Engineer: The target is a DUF1289 domain-containing protein from unclassified Gammaproteobacteria.

Target sequence: MSVLSPCISVCLHDPATDYCYGCGRTRAEIQTWKSPQTDQEWKTKNLEEIKARLSGFQHEAFERSYAYKKKHGVSPIKELKLKGEYK

Starting antibody Fv, with heavy (H:) and light (L:) chains each numbered sequentially: VH: QVQLVQSGAEVKKPGASVKVSCKASGYTFTIFSINWVRQAPGQGLEWMGWINPSTDKTNYAQKVQGRVTMTADTSTSTAYMDLRSLRSDDTAVYYCARLPDWLFPAIGYDKDVWGQGTTVTVSS VL: DIVMTQTPLSLSVTPGQPASISCKSSQSLLNRFGINMLYWYLQKPGQPPQLLIYEVSNRASGVPDRFSGSGSGTDFTLKISRVEAEDVGIYYCMQLLEPPATFGQGTKVEIK

In silico complex, binder last:
Amino acid sequence: MSVLSPCISVCLHDPATDYCYGCGRTRAEIQTWKSPQTDQEWKTKNLEEIKARLSGFQHEAFERSYAYKKKHGVSPIKELKLKGEYK
Amino acid sequence: QVQLVQSGAEVKKPGASVKVSCKASGYTFTIFSINWVRQAPGQGLEWMGWINPSTDKTNYAQKVQGRVTMTADTSTSTAYMDLRSLRSDDTAVYYCARLPDWLFPAIGYDKDVWGQGTTVTVSS
Amino acid sequence: DIVMTQTPLSLSVTPGQPASISCKSSQSLLNRFGINMLYWYLQKPGQPPQLLIYEVSNRASGVPDRFSGSGSGTDFTLKISRVEAEDVGIYYCMQLLEPPATFGQGTKVEIK
């Protein structure tokens, strides 16, 4: 069973930490997620690592977006872009 | 255009309950949390909690924990705040709001939305 | 809870003159991504609050450039370079780092 990618379509990174403002992954972690050689155990561990990087209202925003993506197949931000409601 | 429209003013006696509605339009209701904030006469703003309409998860401020229930009806795009066992110090204007979201300020989506407010007066 | 303390609580300004409002938090508002989760609101008489500044220094859509924010950690400032009649109201700082969201006491700005 494959682990759902934590990408929620923010695609912006903090210059100091390299963490994505949406999902908390570094650019290197994103590339590792894309590699066909990366196993599901690594993905599961990385998902727990990025959730630990988030707290408070930021943690809630990620959890809400990830749950939405599980239910609807697209992140909320991607859905807004597809509907033309995102500037 | 994005709007939050609230139900009308209420006058209640101590011990009663009140249910305030907040109808959303102009955006996909299930994408954003709805926050509730109140303001007593001549006082500042006090956050009461939020609800995630997609999952029905809630988070309540400690001061109102046990007396408040926040719900959402996705078929009508309406959030509700039910406050029970009213006391005179619950007299306030109650706002629903889509507050700034971590996901949107970072990507240039930068405007929050507030309902017009619902005045609840609790008096003998 | 994070306590937000504003100074001054009241400010009377001659039209066209600058105004400055301080907001101090009881703990750092810096998140793990290096962003200070500090927001400024204006509540005009009879209206709900409206967002002016998000994440310390970014103006919300439609907010005039005479409004600016600065600061970091626990100390933040809102400046109005030239106060106009439409700027009258109560200004609040708010934090969104940790629940519960908390506001400063408010700063009432009046024209004299």

Analyst: Every structure and binding effect we discuss is computed, not measured.

Engineer: L:P99, in CDR-L3, rests against target G56 and F57. Is L:P99A predicted to be a favourable change?

Analyst: No, unfavourable. The mutant has no reliable pose, so I can only infer that alanine is too small to cover that patch.

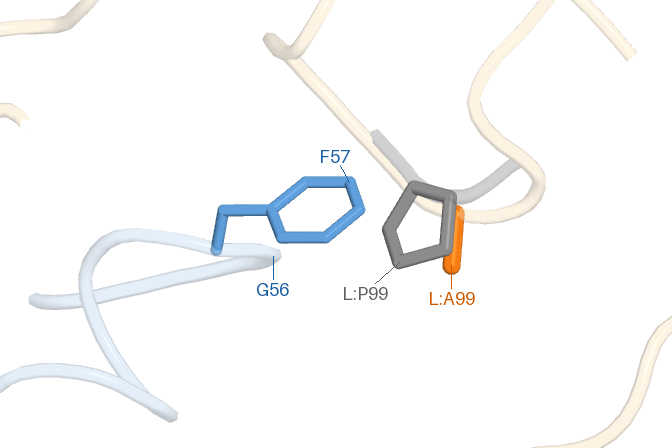
L:P99A beside target G56 and F57, with the old side chain gray, the new one orange and target residues blue. Throughout, dashed lines are the polar contacts of just the one model drawn; the text follows the consensus of the predictions, so the two can differ.

Engineer: H:D101, in CDR-H3, forms a salt bridge with target R64. Is it true that H:D101S is expected to bind more poorly than the template, our best design so far?

Analyst: Yes, far more poorly. Its placement is uncertain, but serine lacks a negative charge to pair with the arginine, which probably explains the drop.

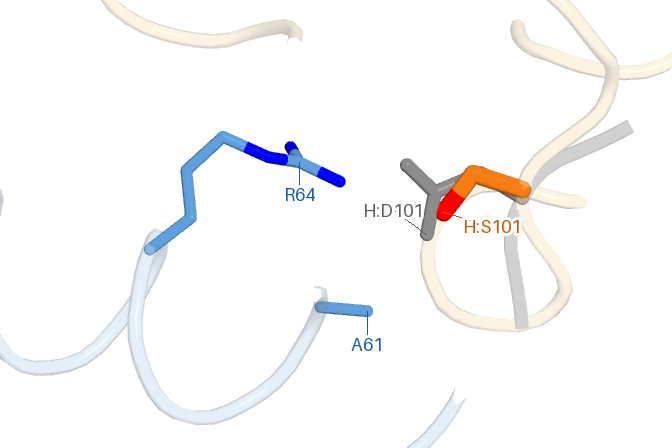
H:D101S with target A61 and R64.

Engineer: Does H:D101Y, replacing the same salt-bridging aspartate, gain or lose predicted affinity?

Analyst: It loses a great deal, again without a dependable pose. Both a small and a large neutral residue fall short, suggesting that the charge matters.

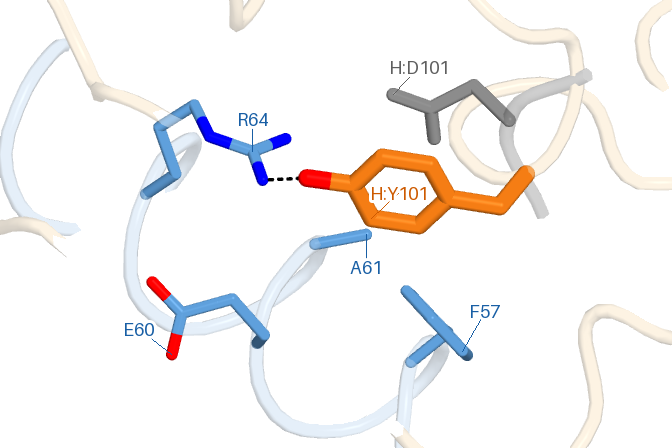
H:D101Y with target F57, E60, A61 and R64.

Engineer: H:T30, in CDR-H1, grazes target Y68, while H:A106, in CDR-H3, has no lasting contact. Will H:T30A with H:A106Y engage the target more strongly?

Analyst: No, about as strongly in the predictions, so the template stays. H:A30 packs against Y68. H:Y106 reaches target V10, L12 and Y21 and makes a backbone hydrogen bond with Y86. Meanwhile H:S33 loses its hydrogen bond to target E60, which may offset the added packing.

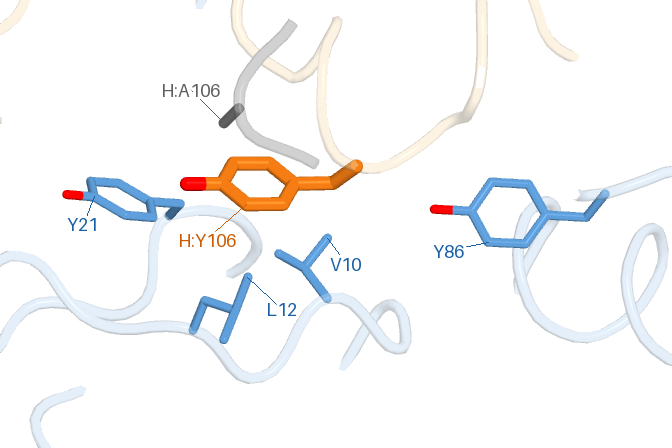
H:A106Y with target V10, L12, Y21 and Y86, the old binder laid onto the new pose.

Engineer: H:N52, in CDR-H2, lies against target R64, and L:E98, in CDR-L3, skims target S55, G56 and F57. If built, would H:N52Y with L:E98F beat the template?

Analyst: Probably not; they are predicted to be even, and neither substitution is kept. H:Y52 covers R64 and Y68, and L:F98 sits on S55 and G56. H:W50 gains a hydrogen bond to E60, but H:S33 loses its own, and H:I31 loses its backbone bond to R64. It looks like an even trade.

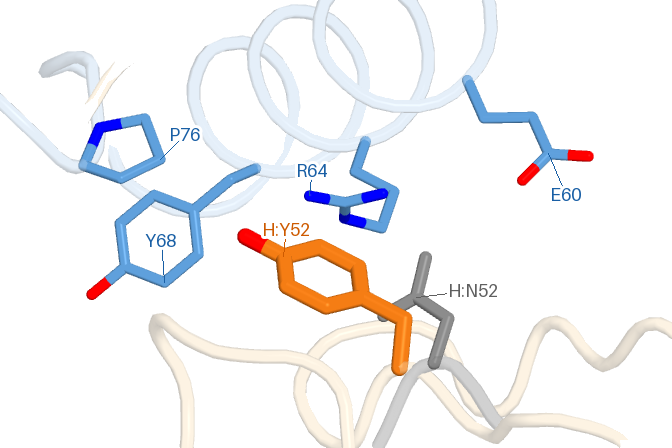
H:N52Y with target E60, R64, Y68 and P76.

Engineer: In CDR-L1, L:R32 hydrogen-bonds to the target's A52 backbone and leans on R53. L:F33 contacts target D14, Y19, Y21, L54 and Q58. Is L:R32E with L:F33S favourable?

Analyst: No, it is predicted to be unfavourable, and the pose is unclear. Removing such a well-surrounded aromatic ring could be costly, but I cannot separate that from the charge reversal.

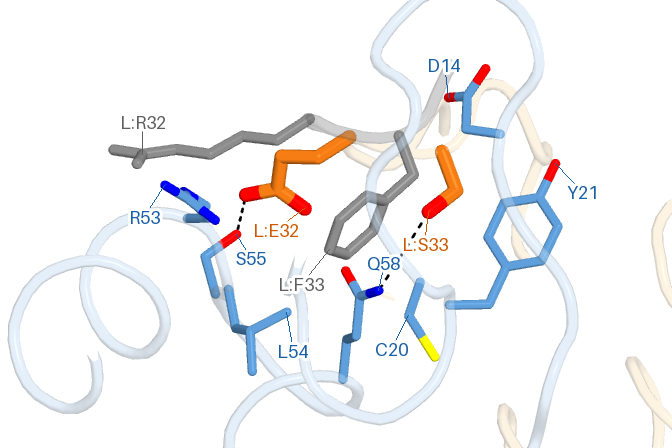
L:R32E and L:F33S with target D14, C20, Y21, R53, L54, S55 and Q58.

Engineer: H:W102, in CDR-H3, packs against target Y21 and Q58 and hydrogen-bonds to the Y21 backbone. L:A101, in CDR-L3, touches target F57. Is it true that H:W102M with L:A101D binds more poorly?

Analyst: Yes, according to the prediction, which gives no trustworthy pose. Methionine lacks tryptophan's flat ring and hydrogen-bond donor, and aspartate brings a charge beside a hydrophobic ring. Either could be responsible.

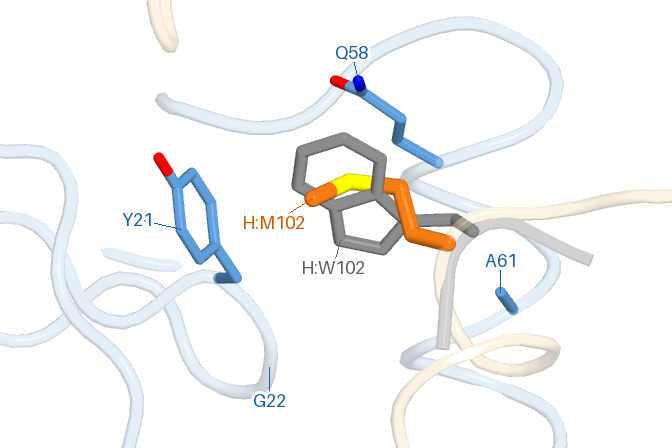
H:W102M with target Y21, G22, Q58 and A61, the mutant laid onto the earlier design's pose.

Engineer: Back to L:P99, against target G56 and F57. Does L:P99G gain or lose affinity?

Analyst: It loses predicted affinity, and its position on the target is unresolved. Like alanine, glycine presumably leaves F57 less covered.

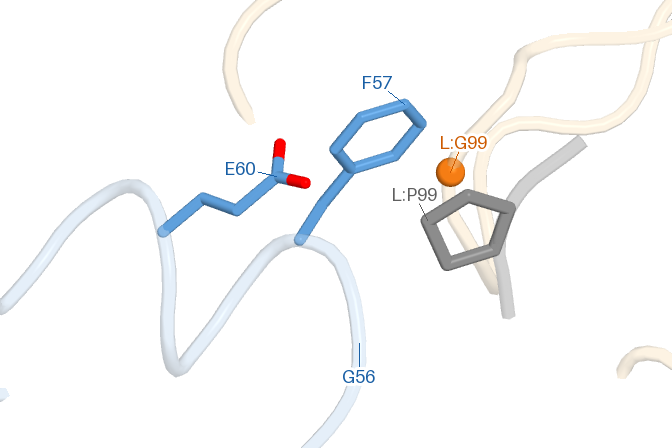
L:P99G with target G56, F57 and E60.

Engineer: Will L:R32K, at the residue meeting the target's A52 backbone and R53, let the binder engage more strongly?

Analyst: No, it is modelled as about equal and isn't adopted. Lysine keeps both the hydrogen bond and the packing, so another long hydrogen-bond donor apparently serves as well.

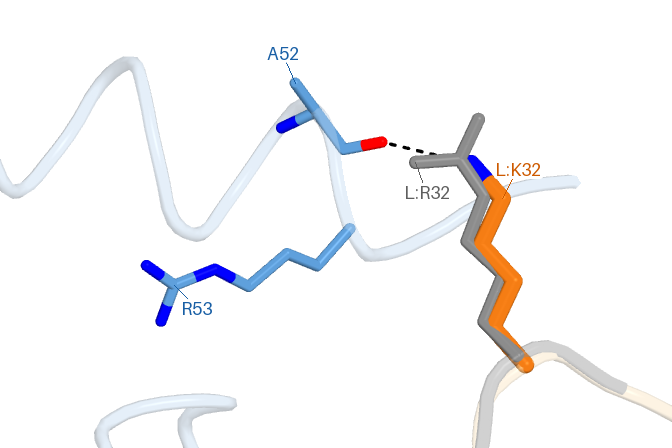
L:R32K with target A52 and R53.

Engineer: H:S54, in CDR-H2, only brushes target Y68 and K71. Would H:S54D beat the template?

Analyst: Most likely, yes; it is predicted to bind better and becomes the template. H:D54 forms a salt bridge and a backbone hydrogen bond with K71, hydrogen-bonds to target H72, and packs against Y68 and H72. A short acidic side chain seems well matched to this basic stretch of helix.

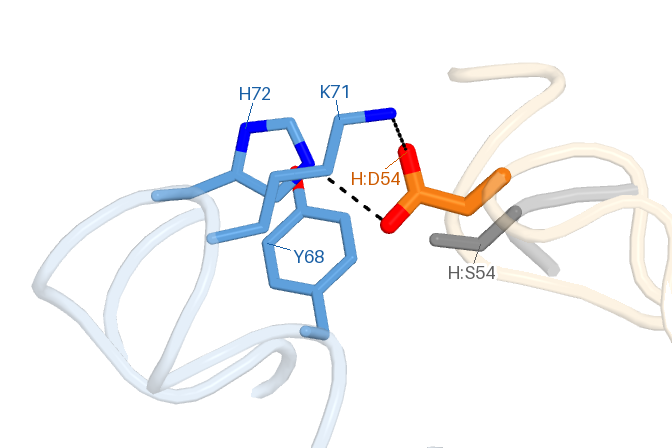
H:S54D with target Y68, K71 and H72.

Engineer: Is H:D54F, replacing that partner of target Y68, K71 and H72, a favourable change?

Analyst: No, it is computed to be strongly unfavourable. The ring lies against target A67, Y68, K71 and H72, but the salt bridge and hydrogen bonds vanish, and H:F104 leaves target L80. Packing alone apparently cannot replace the polar pairing.

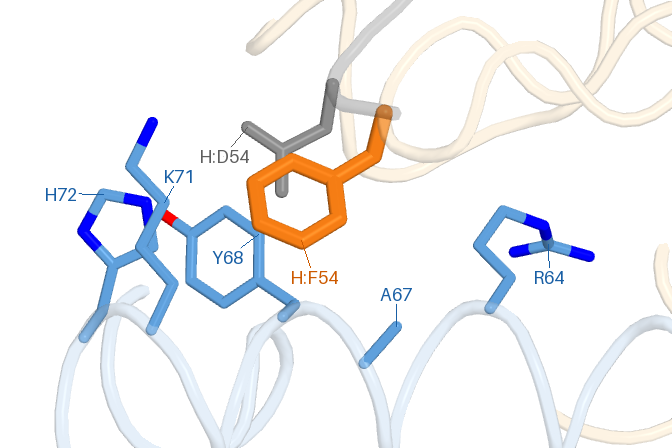
H:D54F with target R64, A67, Y68, K71 and H72.

Engineer: H:Y109, in CDR-H3, has no consistent contact. In this template, L:R32 packs against target R53 and hydrogen-bonds to its backbone. Is it true that H:Y109F with L:R32N binds more poorly?

Analyst: No, it is predicted to bind more strongly, and both substitutions carry forward. H:F109 meets target E85. L:N32 keeps the backbone bond but gives up the packing, and L:F33 loses contact with D14. These contacts hardly explain the gain. Removing a positive charge beside R53 might help, but neither substitution is tested alone.

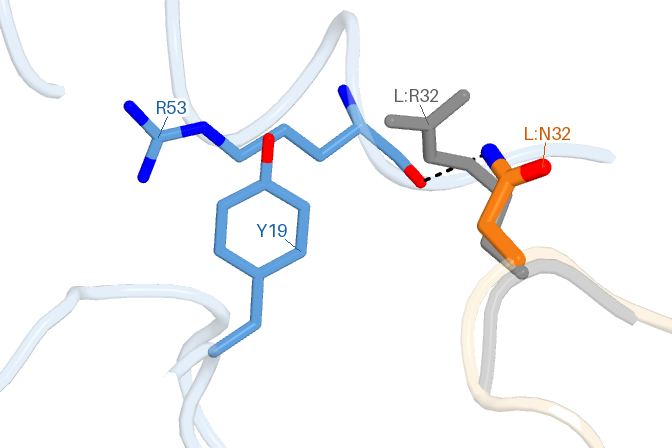
L:R32N with target Y19 and R53.

Engineer: H:S33, in CDR-H1, now makes only glancing contact with target R64. H:L103, in CDR-H3, touches target I8 and A61, and L:P99 sits on G56 and F57. Does combining H:S33N, H:L103M and L:P99E gain or lose affinity?

Analyst: It gains predicted affinity and becomes the template. H:N33 hydrogen-bonds to E60 and R64, H:M103 lies against target S65, and L:E99 stays on F57. H:N52 loses its packing with R64, and H:I107 with Y86. Asparagine's amide can both donate and accept hydrogen bonds, which plausibly suits the oppositely charged pair, though the credit belongs to the whole set. Proline is evidently replaceable at L:99, perhaps by a side chain long enough to cover F57.

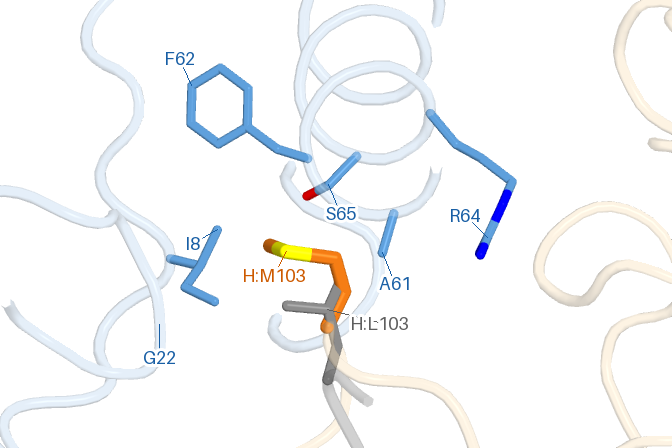
H:L103M with target I8, G22, A61, F62, R64 and S65.

Engineer: In CDR-H3, H:P105 lightly touches target V10, I77 and Y86, and H:A106 has no stable partner. Will H:P105A with H:A106L engage the target more strongly?

Analyst: No, about as strongly by prediction, so the template stands. H:A105 makes no regular contact, while H:L106 reaches Y21. H:M103 and H:I107 pick up I77, and L:F33 loses target G24. The packing seems merely redistributed.

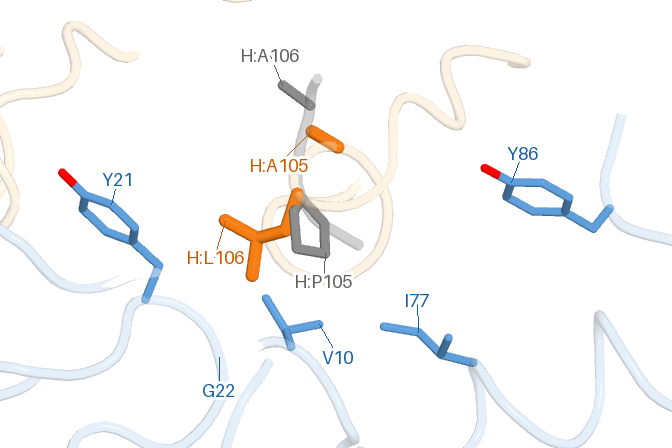
H:P105A and H:A106L with target V10, Y21, G22, I77 and Y86.

Engineer: H:N33 bonds to target E60 and R64, H:M103 rests on S65, and L:N32 contacts R53 and its backbone. Would H:N33V, H:M103L and L:N32R together beat the template?

Analyst: Probably not; the mutant is predicted to fall far short. H:V33 touches R64 without either hydrogen bond. H:L103 contacts target S65 and P76, and L:R32 keeps the R53 contacts. H:K57 gains a salt bridge to E60, while H:F109 loses packing with Y86, and L:M37 with Q58. I suspect the missing H:N33 bonds, but the two reversions may contribute.

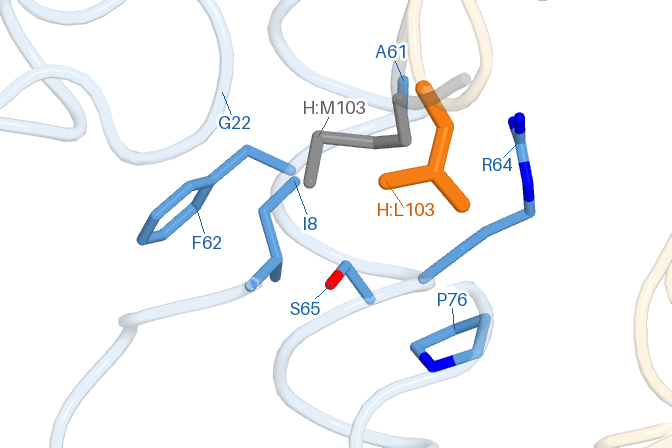
H:M103L with target I8, G22, A61, F62, R64, S65 and P76.

Engineer: Which design is best overall?

Analyst: The one carrying H:S33N, H:S54D, H:L103M, H:Y109F, L:R32N and L:P99E. It is predicted to bind far better than the start, with moderate confidence in the modelled interface.

Final sequence: VH: QVQLVQSGAEVKKPGASVKVSCKASGYTFTIFNINWVRQAPGQGLEWMGWINPDTDKTNYAQKVQGRVTMTADTSTSTAYMDLRSLRSDDTAVYYCARLPDWMFPAIGFDKDVWGQGTTVTVSS VL: DIVMTQTPLSLSVTPGQPASISCKSSQSLLNNFGINMLYWYLQKPGQPPQLLIYEVSNRASGVPDRFSGSGSGTDFTLKISRVEAEDVGIYYCMQLLEEPATFGQGTKVEIK

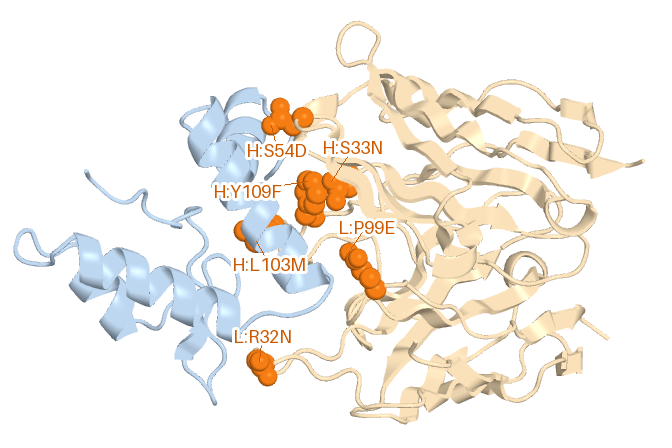
The final complex, with the target pale blue, the binder pale orange and side chains that differ from the start as orange spheres.

Engineer: What does this target want from a binder?

Analyst: The predictions favour polar partners along the target helix bearing E60, R64, K71 and H72. The clearest cases are aspartate at H:101 for R64 and at H:54 for K71 and H72. Asparagine at H:33 links E60 and R64, although its benefit appears only in combination.

Around these, the models favour aromatic and hydrophobic packing: L:F33 on target Y19, Y21 and L54, H:W102 on Q58 and A61, H:F104 on P76, I77, L80 and Y86, and CDR-L3 around F57. L:32 consistently offers a hydrogen bond to the target backbone, with asparagine in the best design.

They argue against neutral replacements for either aspartate and against alanine or glycine at L:99. Be cautious about removing the rings at L:33 and H:102, though each is changed only alongside another substitution. Extra bulk at H:52, L:98 or H:106 adds contacts but no predicted advantage in the combinations tried.